Biochemist: A phenylalanine ringed by binder side chains stands out on our target, a DUF4219 domain-containing protein from Phytophthora infestans.

The target sequence is: MNFNGKNYAPWKARIKTLLQAKRLWGIVTRTELPPRRDARPDVVDSFWSREHEATAFLMTTLSDEMVIAVSNKTCAYEIFELLEKTYEPRNWGSLCALREQFVTLN

The starting minibinder, 82 residues long, is: SSEFKKELKKLSKEEFKELMQIVLVQAASDEDFKENYKNHGIDTAKDLYEVAKEVFEENGQDDKELKQILKLFEKLIKKLSQ

Predicted starting complex, target first:
């Protein structure tokens, strides 16, 4: 199921389930933290290889236009954080009034 | 439009980046949002872009993320203006 802007909740539930099965969900949520820069090279390489896999998986669920829209982000955590901020209403905080200038049907 | 720009100038650089990113994502993911945006929101997007450029010129030139966001937003405005 691809994310279409209107299916955030079922999309997130599906993504979470699939990434948990791959043991990658902790990387996306940062409950498994990146290693320190001075950790052993094999530990660092292993983590970032798994992070790349998580990013690739997330990207496969996004349209080409969305891939471009998030293209300044460098990892799955950052991409997911942006989508969460965009589509979970309580994450709007101080920007709510300004966002309303862009919305007519939401 | 000038009232909107005044409100925008109150935002921090990080708040600008967040708002612009959210607009980019919504414009990419929602055809109803894009259609209404073309009809009602293009001037608002241009105002946001203009103020964000001022922030970049004044104190954001070292911020690679803001530079990337500005490039993406410029492309969005050009696409919607066609």
């Amino acid at each position: 199921m691809n994310f279409n802007g209107k299916n955030y909740a079922p999309w997130k539930a599906r993504i979470k389930t699939l990434l948990q099965a791959k043991r990658l969900w902790g990387i996306v949520t940062r409950t498994e933290l990146p290693p320190r820069r001075d950790a052993r090279p094999d530990v660092v390489d292993s983590f970032w290889s798994r992070e790349h896999e998580a990013t690739a998986f997330l990207m496969t669920t996004l349209s080409d236009e969305m891939v471009i829209a998030v293209s300044n982000k460098t990892c799955a955590y950052e991409i997911f954080e942006l989508l969460e901020k965009t589509y979970e209403p309580r994450n709007w905080g101080s920007l709510c009034a300004l966002r309303e200038q862009f919305v007519t049907l939401n | 439009s000038s009232e909107f720009k005044k409100e925008l100038k109150k935002l921090s650089k990080e708040e600008f980046k967040e708002l612009m990113q959210i607009v980019l994502v919504q414009a990419a993911s929602d055809e109803d949002f894009k259609e209404n945006y073309k009809n009602h929101g293009i001037d608002t997007a241009k105002d946001l872009y203009e103020v964000a450029k001022e922030v970049f010129e004044e104190n954001g030139q070292d911020d690679k993320e803001l530079k990337q966001i500005l490039k993406l937003f410029e492309k969005l405005i050009k696409k919607l203006s066609q």

How do they meet?

Structural biologist: That residue is target F102, touched by binder helices 1, 2 and 3. Helix 2 also crosses target M66, L82, T86 and Y87, while helix 4 reaches target N72 and K73. All structures and binding outcomes here are predictions, with no measurements behind them.

Biochemist: In the binder, N36→K with T44→K: good idea or bad idea for binding?

Structural biologist: Good idea; predicted affinity rises, and this variant becomes the running best. Both substitutions sit in helix 3. Position 36 still touches target L105, while K44 keeps threonine's contacts with target Q101 and F102 and adds a hydrogen bond to Q101. Lysine's reach may help, though neither substitution is tested alone.

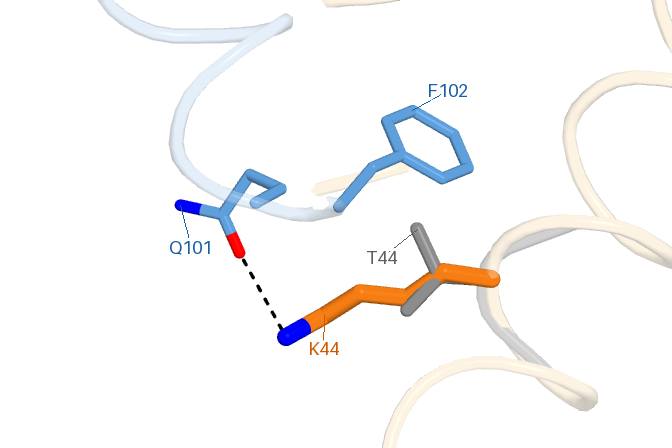
T44→K beside target Q101 and F102, with the old side chain gray, the new one orange and target residues blue. These views use one predicted model apiece and draw its polar contacts as dashes; the discussion ignores those that don't recur across predictions.

Biochemist: Gain, loss or no change from E18→R with S29→P?

Structural biologist: A large predicted loss. In helix 2, E18 rests against target L95 and S29 hydrogen-bonds to target Y87, but the variant cannot be placed reliably. Proline removes the hydroxyl and can distort a helix, although the charge reversal could also contribute.

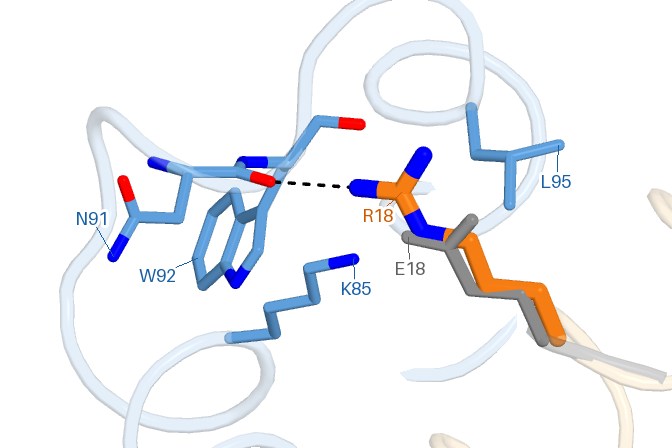
E18→R with target K85, N91, W92 and L95.

Biochemist: After Q21→L and F33→G, does binding go down or up?

Structural biologist: It is predicted to stay level, so the running best stands. Leucine in helix 2 keeps contact with target L82 but cannot make glutamine's hydrogen bonds to target N72 and K73. Glycine in helix 3 gives up the ring's packing against target F102 and V103. New contacts, including a salt bridge from binder E18 to target K85, may compensate.

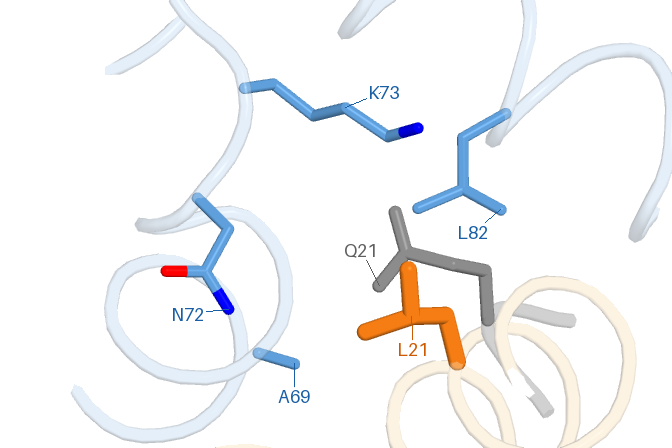
Q21→L with target A69, N72, K73 and L82.

Biochemist: How would you characterise the impact of V23→W with D32→Y on the bound state?

Structural biologist: Its modelled stability is essentially unaltered, and neither is kept. Tryptophan in helix 2 meets target F102 as valine does, suggesting room for bulk. Tyrosine in helix 3 loses aspartate's salt bridge to target K6, while binder E18 gains one to target K85.

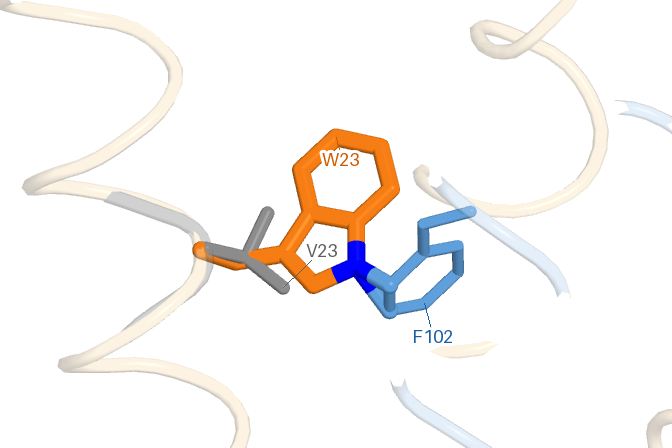
V23→W beside target F102.

Biochemist: Is V25→K with A45→M a good idea or a bad one?

Structural biologist: A bad one; predicted binding drops sharply, leaving no dependable bound arrangement. V25 in helix 2 nestles among target M66, L82, T86 and Y87, where burying a charge is probably costly. A45 in helix 3 only grazes target F102, but methionine could crowd it.

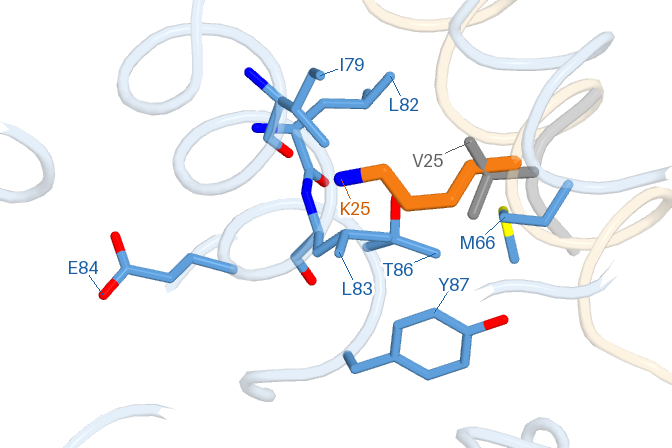
V25→K laid onto the earlier design's pose, with target residues including M66, L82, T86 and Y87.

Biochemist: Gain, loss or no change from F33→I with L72→F?

Structural biologist: No real change in the prediction, so neither carries forward. Binder position 33 again lets go of target F102 and V103, while binder D30 gains a salt bridge to target K6. In helix 4, phenylalanine, like leucine, only skims the surface around target I68 and S71.

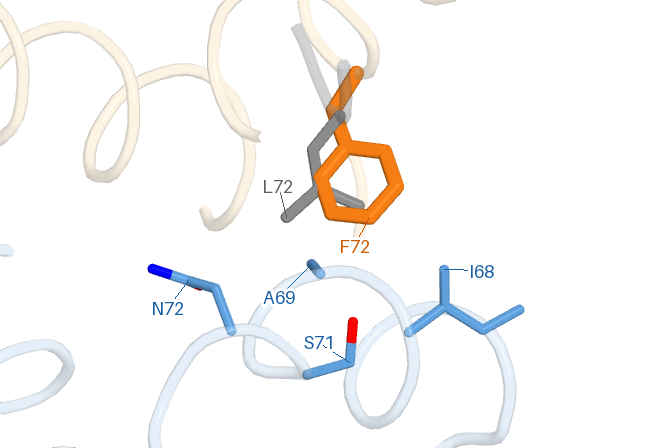
L72→F with target I68, A69, S71 and N72.

Biochemist: Does binding fall or rise after E15→D and Q68→M?

Structural biologist: Computed binding stays level, and the running best remains. Position 15 in helix 2 still touches target L95, and position 68 in helix 4 still touches target N72. Neither contact seems to require the original side chain.

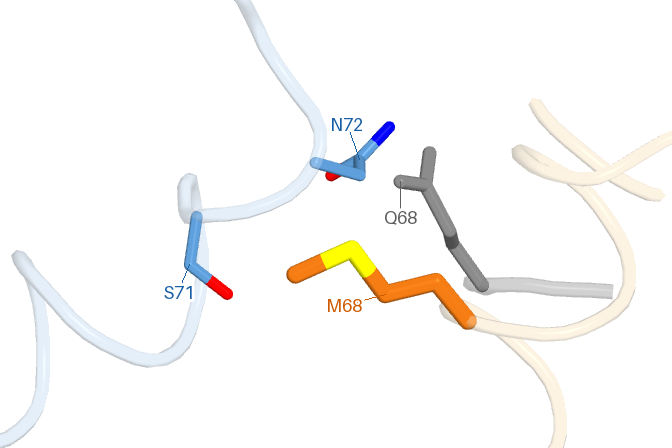
Q68→M beside target S71 and N72.

Biochemist: What do I22→Y and L48→K do to the bound state?

Structural biologist: They leave its predicted stability about the same and are set aside. Tyrosine in helix 2 keeps target T86 and R99 and reaches W92. Lysine in helix 3 preserves leucine's contact with target F102 and hydrogen-bonds to the target's Q101 backbone. Losses elsewhere, including binder Q21's bond to target K73, may offset this.

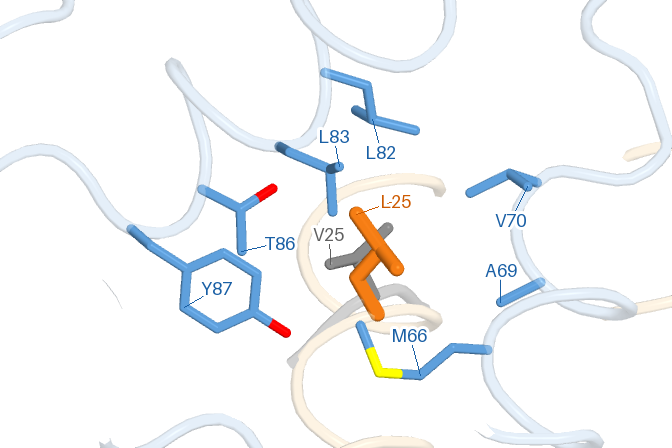
V25→L with target M66, A69, V70, L82, L83, T86 and Y87.

Biochemist: And E15→D with V25→L, which comes just before that variant: good idea or bad idea?

Structural biologist: Neither, really; predicted binding holds steady, as does the running best. Binder D15 keeps target L95. Leucine extends valine's packing to target V70 and L83, with a backbone hydrogen bond involving target Y87. The pocket apparently accepts a larger hydrophobic group without rewarding it.

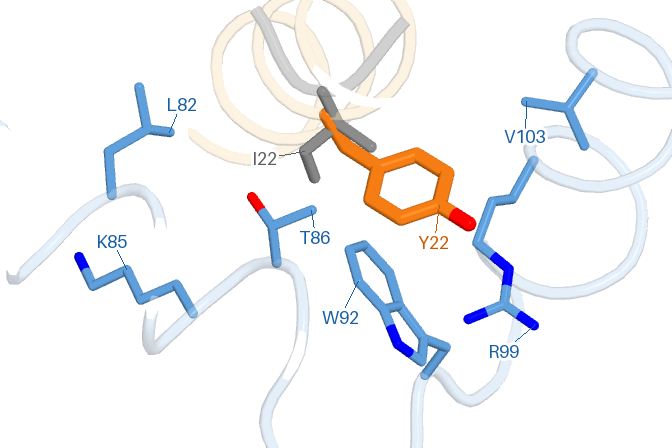
I22→Y with target residues including T86, W92 and R99.

Biochemist: Gain, loss or no change from V51→I with F56→Y?

Structural biologist: A predicted gain, and both join the running best. Neither helix 3 position has a lasting target contact before or after. Binder S29 newly touches target M66, but the contacts do not really explain the result.

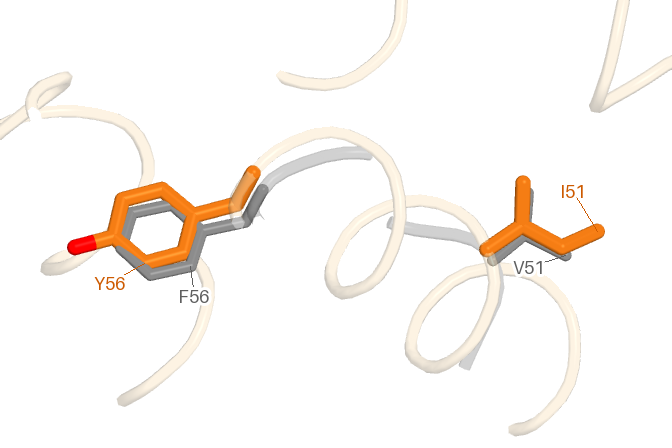
V51→I and F56→Y, with no target residue close enough to be drawn.

Biochemist: After binder E65→D and L72→M, does binding go down or up?

Structural biologist: It goes up in the prediction, and both helix 4 substitutions carry forward. Aspartate keeps the hydrogen bond to target N72 but loses the salt bridge to target K73. Methionine settles against target A69 and N72, which leucine only brushes. Binder Q21 also gains a hydrogen bond to the target's A69 backbone, and binder Q68 to target S71. Flexible methionine may fit better, though the credit belongs to the pair.

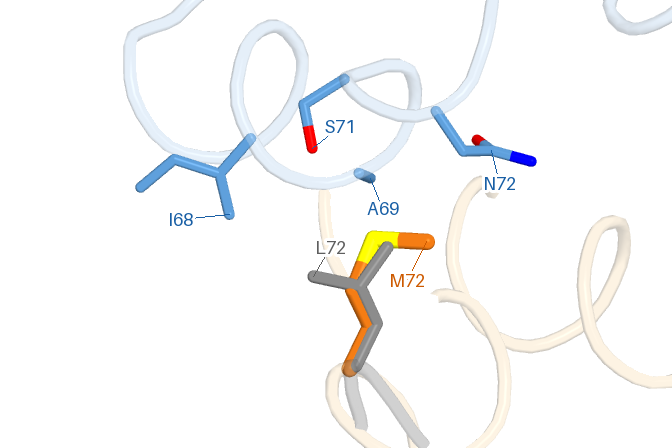
L72→M with target I68, A69, S71 and N72.

Biochemist: How would you characterise the bound state after L48→I and D65→V?

Structural biologist: It is predicted to be strongly destabilised, so both are dropped. Isoleucine still meets target F102, but valine cannot make aspartate's hydrogen bond to target N72, and binder Q21 loses its bond to target A69. Those polar losses are plausible causes, although isoleucine's branching could also disturb packing.

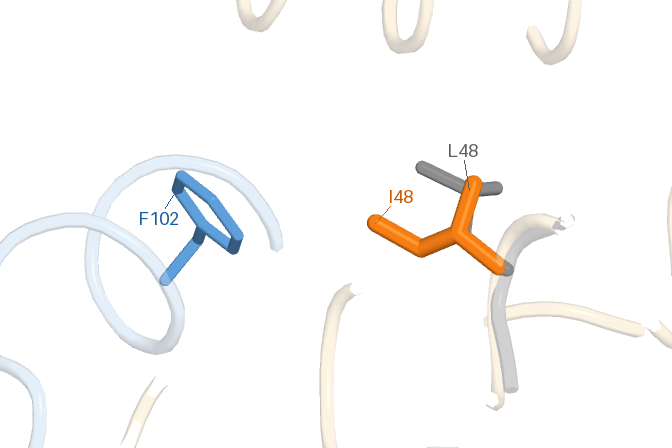
L48→I beside target F102.

Biochemist: K36→N with Y37→M: good idea or bad idea?

Structural biologist: Neither; expected affinity holds steady, and the running best stays. In helix 3, asparagine keeps target L105 and adds hydrogen bonds to the backbone of target F102 and V103. Methionine retains tyrosine's contact with F102 but loses L105. These effects may cancel.

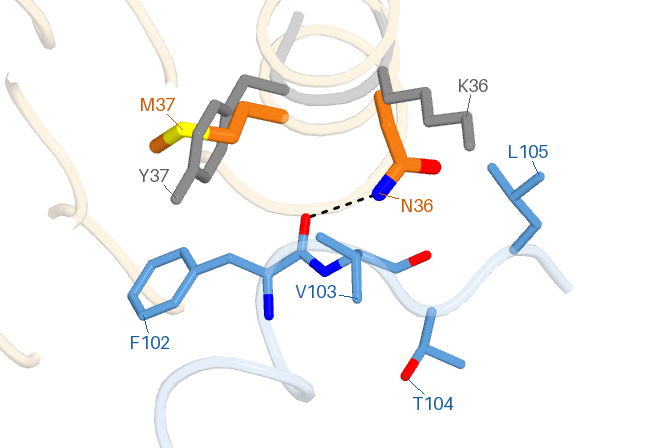
K36→N and Y37→M with target F102, V103, T104 and L105.

Biochemist: Gain, loss or no change from E18→D with Y37→I?

Structural biologist: A computed gain, giving a new running best. The shorter acid leaves target L95 and forms a salt bridge with target K85, seemingly a better chemical match. Isoleucine largely gives up tyrosine's packing against target F102 and L105, while binder H40 picks up L105 and binder K36 reaches target V103. Either substitution could be responsible.

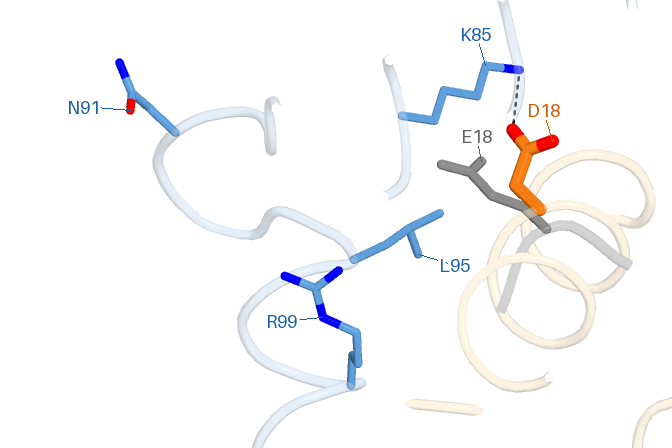
E18→D with target K85, N91, L95 and R99.

Biochemist: Does binding fall or rise with L24→I and V25→L?

Structural biologist: Predicted binding stays level, so neither is retained. In helix 2, isoleucine firms up a glancing contact with target A69. Leucine keeps valine's contacts with target L82 and T86 and adds M66, A69, V70, L83 and Y87. Again, fuller packing here brings no evident benefit.

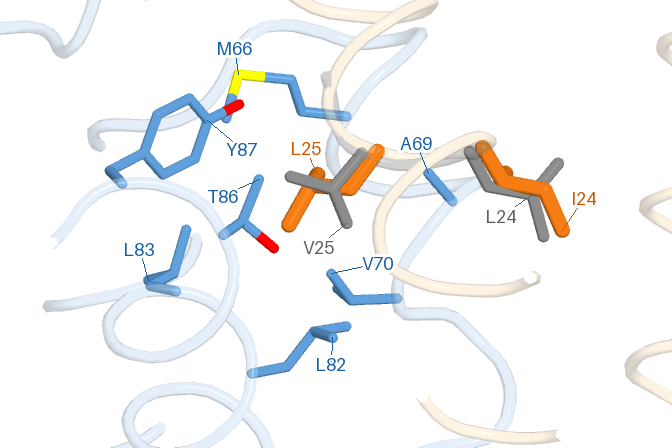
V25→L and L24→I with target residues including M66, A69, L82 and T86.

Biochemist: What is the impact of I22→M with V23→A on the bound state?

Structural biologist: The modelled complex is greatly destabilised, and the running best stands. Methionine keeps target K85 but trades T86 and R99 for W92. Alanine loses valine's hold on target F102. Since tyrosine and tryptophan preserve those contacts in tolerated variants, losing them probably matters, though the substitutions' shares cannot be separated.

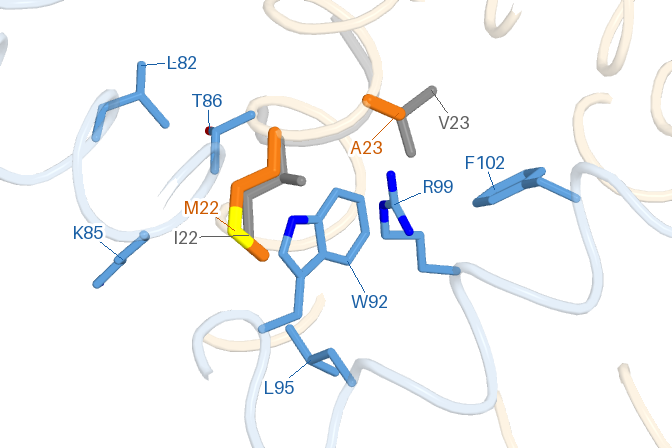
I22→M and V23→A with target residues including T86, W92, R99 and F102.

Biochemist: Q21→R with S29→Y: good idea or bad idea?

Structural biologist: Bad idea; predicted binding drops steeply, with no trustworthy placement. In the running best, Q21 hydrogen-bonds to target A69, N72 and K73, while S29 touches target M66 and bonds to Y87. Tyrosine may be too bulky there, and arginine may repel target K73.

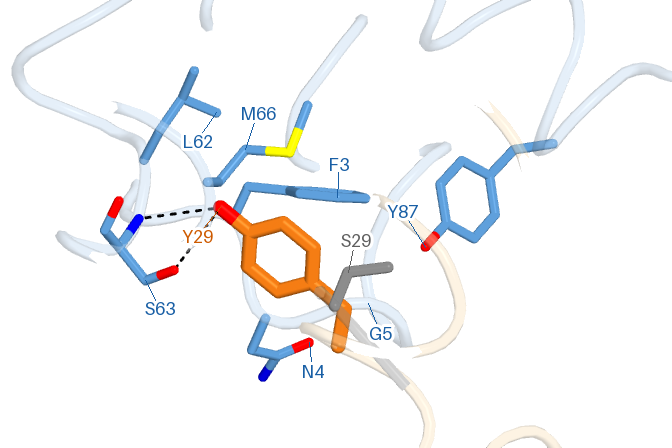
S29→Y with target residues including G5, S63, M66 and Y87.

Biochemist: Which design is best overall?

Structural biologist: The one carrying E18→D, N36→K, Y37→I, T44→K, V51→I, F56→Y, E65→D and L72→M. It is predicted to bind far better than the start, with a confidently modelled interface.

Its sequence is: SSEFKKELKKLSKEEFKDLMQIVLVQAASDEDFKEKIKNHGIDKAKDLYEIAKEVYEENGQDDKDLKQILKMFEKLIKKLSQ

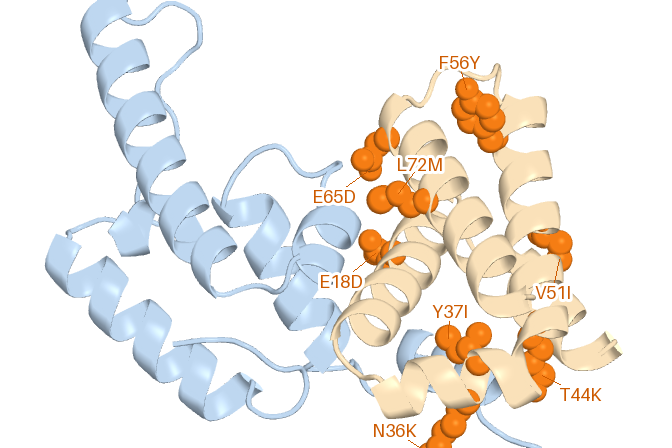
The final complex, with the target pale blue, the binder pale orange and side chains that differ from the start as orange spheres.

Biochemist: So what does this target want from a binder?

Structural biologist: The predictions favor a hydrophobic face on helix 2: I22 against target T86 and R99, V23 against target F102, and valine or leucine at 25 against target L82 and T86. Binder F4, L48 and the long K44 side chain also surround F102.

Around that core, they favor short polar side chains: binder D18 by target K85, S29 by target Y87 and D65 by target N72, with a flexible methionine at binder position 72. Binder I51 and Y56 help as a pair without steady target contact.

They disfavor variants with lysine at binder position 25, proline or tyrosine at 29, valine at 65, or lost packing at 22 and 23, though each warning rests on paired substitutions. Extra contacts alone do not ensure better predicted binding.